Biochemist: The target is YesU, an uncharacterized protein from Bacillus subtilis: MYKEGACLYRNPLRSKSDVKDWRMEGGGQISFDDHSLHLSHVQDEAHFVFWCPETFPDGIIVTWDFSPIEQPGLCMLFFAAAGIRGEDLFDPSLRKRTGTYPEYHSGDINALHLSYFRRKYAEERAFRTCNLRKSRGFHLAAMGADPLPSPDDADSPYRMKLIKDKGYVHFSINGLPILEWMDDGSTYGPVLTKGKIGFRQMAPMKAVYRDFAVHQAVRR

The starting minibinder is: MSSSSALANTPENQKLIKEIEETLEVLYELFVEAAIKKNMKLAKKLDPIIVPLKAILRKLKGEDDDD

Predicted structure:
């Protein structure tokens, strides 16, 4: 089991100043209401990834508060994101990214990503699951149930928690385990370690985020 | 240009879209059953069938790809 060690990064996501150095890739629109970050879209089908500028080491626990406001749409957390040859994610030698999904799983970066609140298309709304994928290569690593209700029924916020330590990945929502995986470092290539963390949404959903934090993962 | 709406306008393409949607519905039922039973071996065999069919369907309908 894991506990939170040293705080590596904390961002309450309460005002524009909190995200002034965050990078928007694609057509996301940020705004702040009631001291909370609202992520929406600048136009129809304007999907995006909104990156924290920090590069995190391996062995981390990531937490954030999530509130679904409108559907249809889809959410993801990208983590351990870096260039395929170890470049910093923002290295100008990498191809410019525009929020278009294949750029994030079949392009010039490696990342893990977790999809949740998968409500963009009818089959996703009917078959509520979360996926964990490893890229480059779009490998399916793990699946779990998605217990999040529709926005109209939500009792927000929901406490999202991701543990990433070497090959181990664990994701929970309000303490409920959703999915878990052990990367063997061979089947889908080497274990990913350091990299950046980003929030993706597919339009036209809207969601609210608060209290993003990254702590050192300490094994008990 | 990113849209395939011109392809979706023909009766042949509408029939193809419907056939792919029906096939995907069956595949998703199997995929979710695998997830419920924690049968990741089966899920990982179904995924490489589902992913390209979804991509074809999205292209025919002029829709953006997702996970």
């Amino acid at each position: 089991m894991y506990k939170e060690g040293a705080c590596l990064y904390r961002n309450p996501l309460r005002s524009k100043s909190d995200v002034k150095d965050w990078r928007m890739e694609g057509g996301g629109q940020i705004s702040f209401d009631d001291h909370s970050l609202h992520l929406s879209h600048v136009q129809d089908e304007a999907h995006f990834v909104f990156w924290c500028p920090e590069t995190f080491p391996d062995g981390i626990i990531v937490t954030w508060d999530f509130s679904p406001i409108e559907q249809p749409g889809l959410c993801m957390l990208f983590f351990a994101a870096a260039g395929i040859r170890g470049e910093d994610l923002f290295d100008p030698s990498l191809r410019k990214r525009t929020g278009t999904y294949p750029e994030y799983h079949s392009g010039d970066i490696n990342a893990l990503h977790l999809s949740y609140f998968r409500r963009k298309y009818a089959e996703e709304r009917a078959f509520r699951t979360c996926n964990l994928r490893k890229s480059r290569g779009f490998h399916l690593a793990a699946m779990g149930a998605d217990p999040l209700p529709s926005p109209d029924d939500a009792d927000s916020p929901y406490r999202m928690k991701l543990i990433k330590d070497k090959g181990y990945v664990h994701f929970s929502i309000n303490g409920l385990p959703i999915l878990e995986w052990m990367d063997d470092g061979s089947t889908y290539g080497p274990v990913l370690t350091k990299g950046k963390i980003g929030f993706r949404q597919m339009a036209p959903m809207k969601a609210v985020y608060r209290d993003f934090a990254v702590h050192q993962a300490v094994r008990r | 240009m990113s849209s395939s709406s011109a392809l979706a306008n023909t009766p042949e393409n509408q029939k193809l879209i419907k056939e792919i949607e029906e096939t995907l519905e069956v595949l998703y039922e199997l995929f979710v059953e695998a997830a419920i039973k924690k049968n990741m071996k089966l899920a990982k065999k179904l995924d490489p069938i589902i992913v390209p069919l979804k991509a074809i369907l999205r292209k025919l309908k002029g829709e953006d790809d997702d996970d």

Structural biologist: Every structure and binding outcome here is a prediction, with no measurement behind it.

Biochemist: Does D67G, at the tip of the binder's tail, hurt or help binding?

Structural biologist: It is predicted to hurt badly, so the starting design stays the running best. D67 forms a salt bridge with target R133, hydrogen-bonds to S115 and N131, and rests against Y101. Glycine, lacking a side chain, offers only a backbone hydrogen bond to target R200. Losing that polar anchor probably explains the drop.

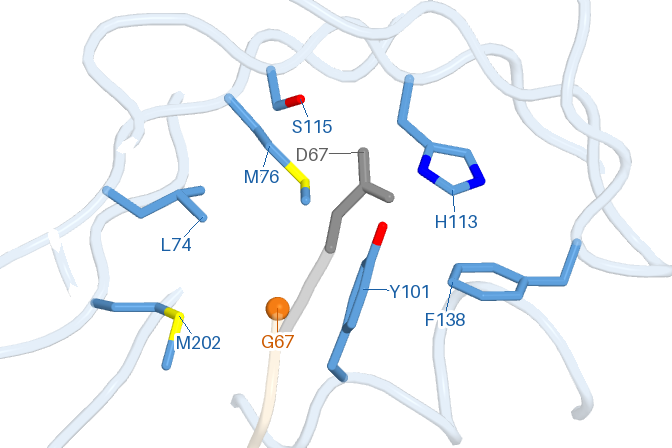
D67G near target Y101 and S115, with the old side chain gray, the new residue orange and target residues blue. Dashes in these pictures mark polar contacts in a single prediction; the description keeps to bonds found in a majority of the models.

Biochemist: Does the variant with D65I and D66M, also in the tail, hold the target more tightly?

Structural biologist: Seemingly not; its predicted grip loosens greatly. I65 finds no lasting partner, and residue 66 leaves target L74, Y121 and M202 for T100 and the Y101 backbone. The binder shifts, and its Y28 and E29 lose target F127. Neither substitution can be blamed alone, and neither is kept.

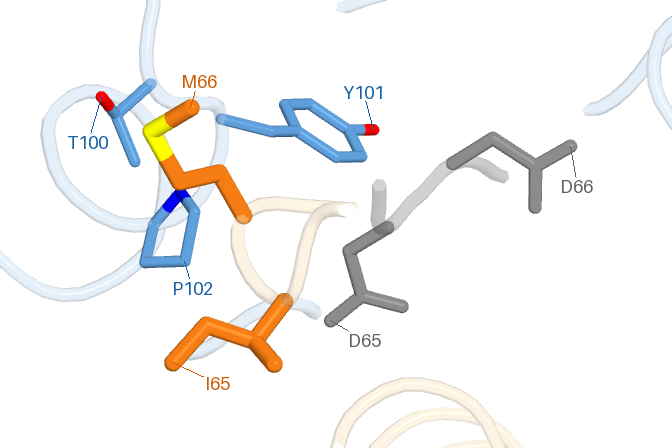
D65I and D66M near target T100, Y101 and P102, with the old binder overlaid on the new pose.

Biochemist: Is binding worse or better with K44M and D67W?

Structural biologist: Far worse in the prediction, so both are dropped. In the binder's second helix, M44 touches target L140 and A141 just as lysine does. W67 trades aspartate's polar network for contact with target H105 and F138, and the binder moves, its Y28 losing target E123 and F127. The lost anchor may matter again, though the substitutions aren't separated.

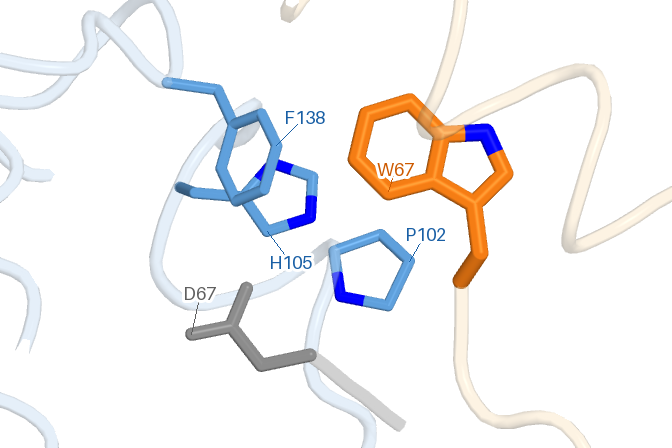
D67W near target H105 and F138, with the old binder overlaid on the new pose.

Biochemist: Is V32H with D67G a neutral change for binding?

Structural biologist: No, it's predicted to be beneficial, and becomes the running best. In the binder's first helix, V32 touches only target F127. Histidine also reaches R128 and T129, and hydrogen-bonds to the R128 backbone. Since D67G alone does harm, the gain points to histidine, whose ring can both pack and make polar bonds.

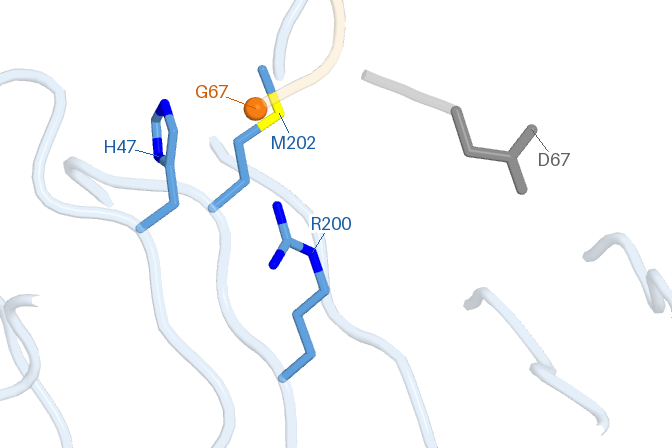
D67G near target H47, R200 and M202, with the old binder overlaid on the new pose.

Biochemist: Building on that, is the G67S variant predicted to be the better binder?

Structural biologist: No, predicted comparable, so glycine stays. Serine lies against target L74 and Y101, and its backbone bonds to R118 instead of R200. Binder R58 meanwhile loses target Y121, so gains and losses may cancel.

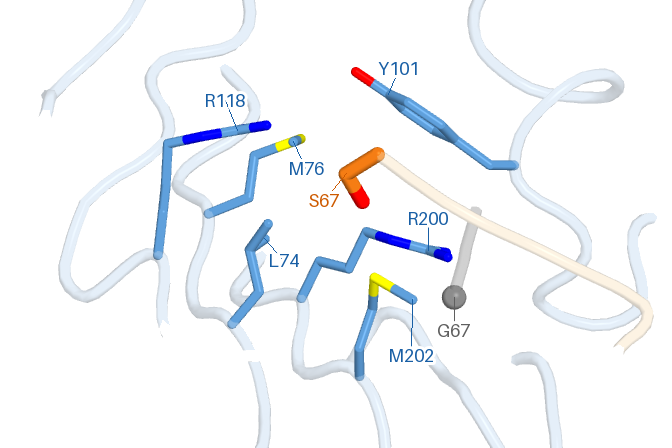
G67S near target L74, Y101, R118 and R200, with the old binder overlaid on the new pose.

Biochemist: True or false: K44Q weakens binding.

Structural biologist: False; predicted binding barely shifts, and lysine stays. Glutamine preserves lysine's hydrogen bond to target Y188 and adds one to the L140 backbone, while binder G67 loses target R200. The positive charge seems dispensable here.

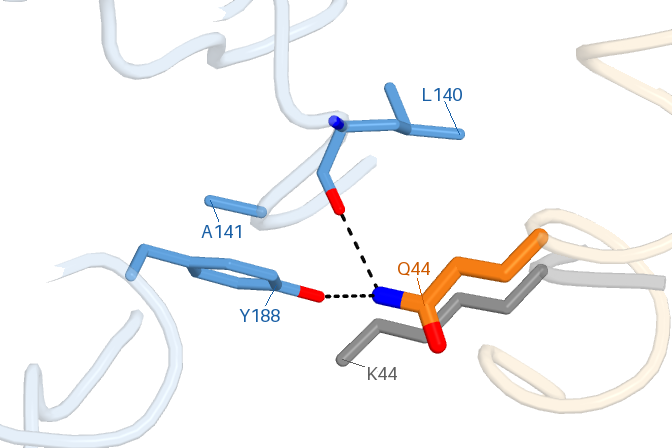
K44Q beside target L140, A141 and Y188.

Biochemist: Does D64R hurt or help?

Structural biologist: Neither, by the prediction, and it isn't kept. In the running best, this tail aspartate has no stable partner, and arginine only grazes target E45 and Y121. That is probably why reversing the charge matters so little.

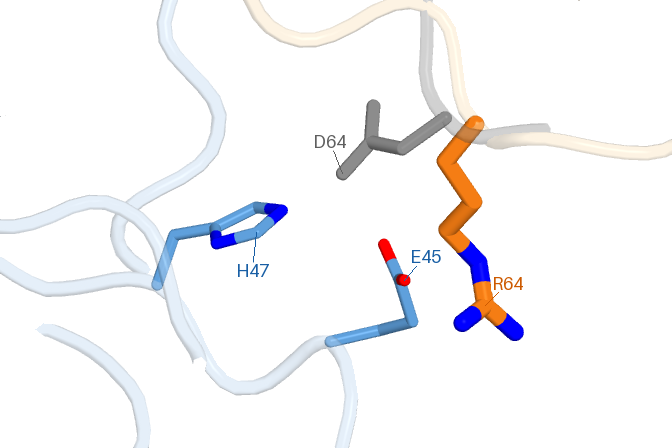
D64R near target E45 and H47.

Biochemist: Does the Y28G variant hold on more tightly?

Structural biologist: Seemingly not; its modelled grip loosens sharply, and the running best stands. In the binder's first helix, Y28 lies against target E123, E124 and F127. Glycine removes that ring, but no reliable placement emerges for this variant, so contacts cannot establish the cause.

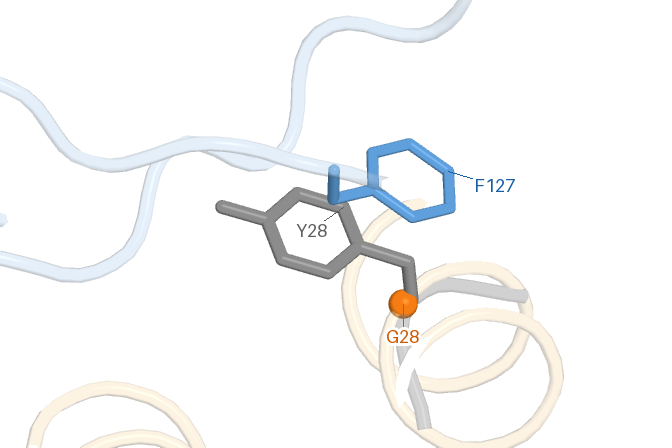
Y28G near target F127, with the old binder overlaid on the new pose.

Biochemist: Is binding worse or better with Y28G and K44Q together?

Structural biologist: Neither; it's predicted to be about unchanged, and the pair isn't kept. G28 only brushes target E123 and F127, but binder F31 gains target T129 and N131, and Q44 bonds to target Y188 and the L140 backbone. The tyrosine thus appears dispensable. Repacking may compensate, though the contacts don't explain why adding K44Q makes such a difference.

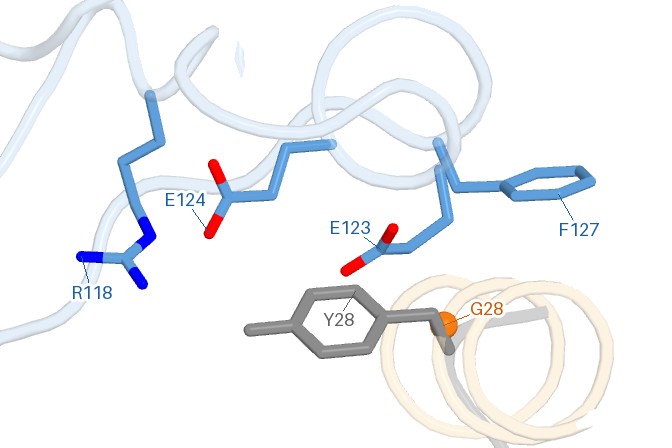
Y28G beside target E123, E124 and F127.

Biochemist: Is D66M by itself neutral for binding?

Structural biologist: Yes, neutral as computed, so aspartate stays. D66 now touches target Y101 and P102. Methionine instead meets H47 and T100, and its backbone bonds to Y101 and R200, while binder G67 loses its bond to that arginine. The tail seems to have several similarly useful arrangements.

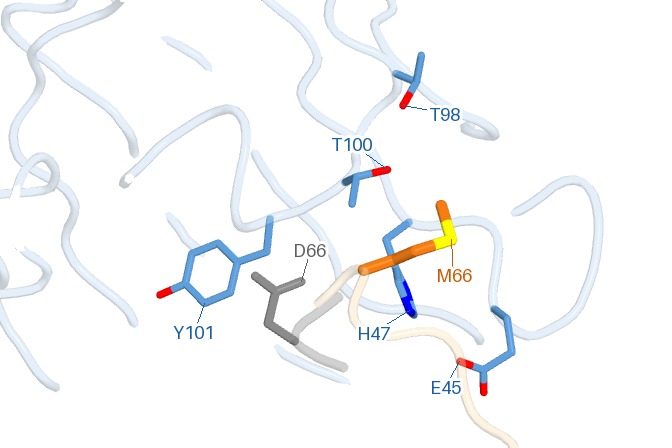
D66M near target H47, T100 and Y101, with the old binder overlaid on the new pose.

Biochemist: Is the H32D variant predicted to be the better binder?

Structural biologist: No, predicted worse, so histidine stays. Aspartate keeps contact with target F127 but loses R128, T129 and the backbone hydrogen bond. Polarity alone apparently isn't enough: like valine, aspartate is shorter than histidine and normally has no side-chain hydrogen to donate.

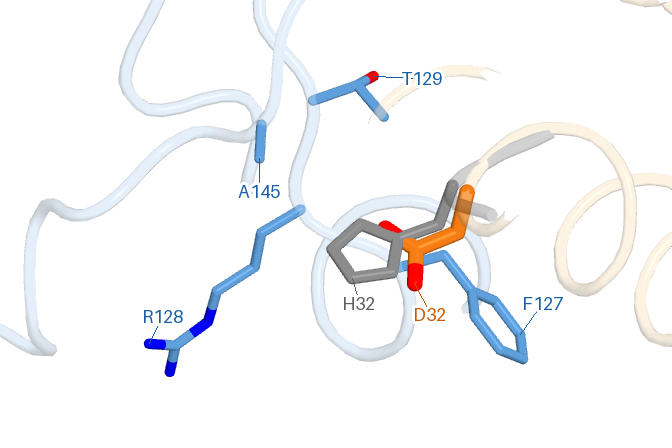
H32D beside target F127, R128 and T129.

Biochemist: True or false: Y28G with A43G makes a weaker binder.

Structural biologist: False; it's predicted to be slightly stronger, and becomes the running best. Residue 43, in the binder's second helix, only skims target L140 and M143 before and after. G28 gives up most of tyrosine's packing, while binder F31 again gains target T129 and N131, and binder K54 forms a salt bridge with target E123. The helices may settle differently, but why this pair outperforms Y28G alone remains unclear.

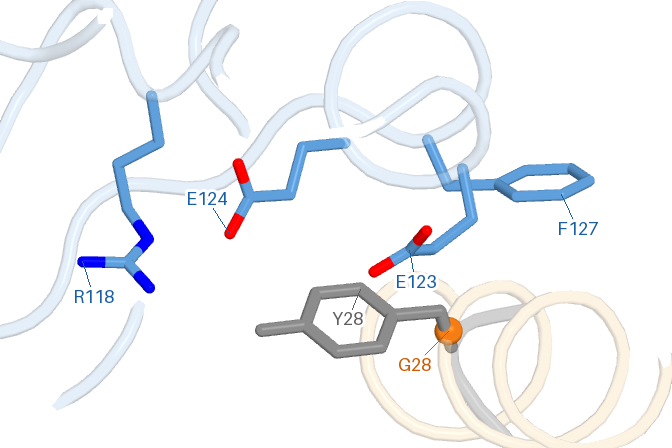
Y28G near target R118, E123, E124 and F127.

Biochemist: Do E25I and N39D together hurt or help?

Structural biologist: Neither, as modelled, and they aren't kept. In the binder's first helix, I25 makes fuller contact with target E123 than glutamate does, while loop residue 39 hardly reaches target M143 either way. Binder F31 gains target F127 as binder E29 loses it, suggesting an even trade.

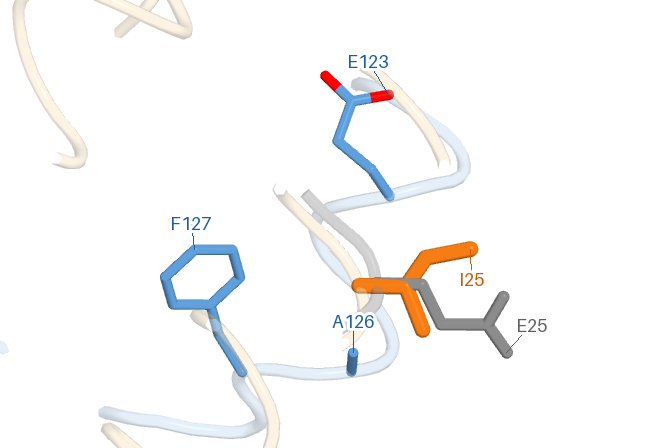
E25I beside target E123, A126 and F127.

Biochemist: Does the L57Y variant hold the target more tightly?

Structural biologist: Seemingly yes; its predicted grip tightens slightly, and it is kept. In the binder's second helix, leucine touches target Y121, whereas the longer tyrosine meets E123. Binder H32 gains hydrogen bonds to target R128 and the F127 backbone but loses T129, so the benefit may be partly indirect.

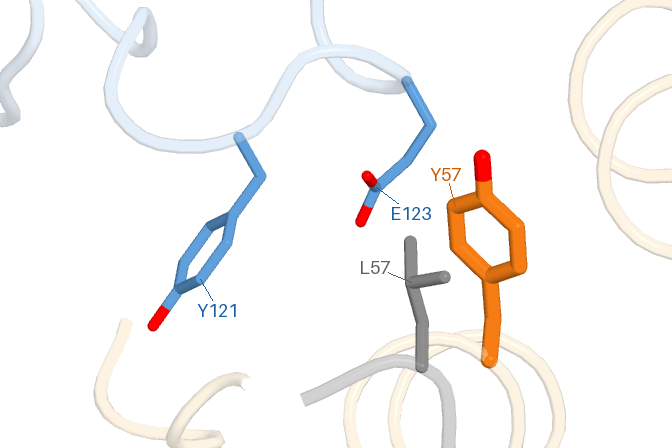
L57Y beside target Y121 and E123.

Biochemist: Which design is best overall?

Structural biologist: That one, carrying Y28G, V32H, A43G, L57Y and D67G. It has a confidently modelled interface and is predicted to bind far better than the start: MSSSSALANTPENQKLIKEIEETLEVLGELFHEAAIKKNMKLGKKLDPIIVPLKAIYRKLKGEDDDG

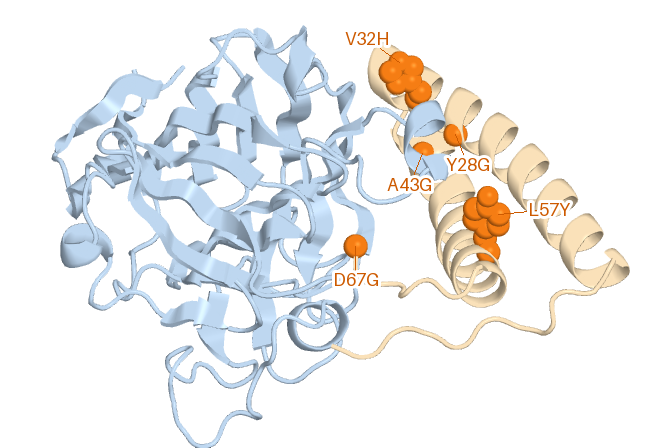
The final complex, with the target pale blue, the binder pale orange and side chains that differ from the start as orange spheres.

Biochemist: So what does this target want from a binder?

Structural biologist: The predictions favor histidine at binder position 32, packing and hydrogen-bonding at target F127 and R128, and more mildly tyrosine at 57, against target E123. Nonpolar binder residues F31, A35, M40, I50 and V51 cover target F127, F138, L140 and M143. Binder D47 pairs with target R133, and binder K54 and R58 with the target's acidic E123 and E124 patch. Those nonpolar and charged roles rest on modelled contacts alone, since no variant tests them.

Charge at binder positions 44 and 64 seems to matter little. The predictions disfavor valine or aspartate at 32, the D65I and D66M pair, and removing Y28 or the starting D67 anchor without a compensating change. Glycine fares badly alone at both 28 and 67 yet appears at both in the best design, so judge such substitutions together with their partners.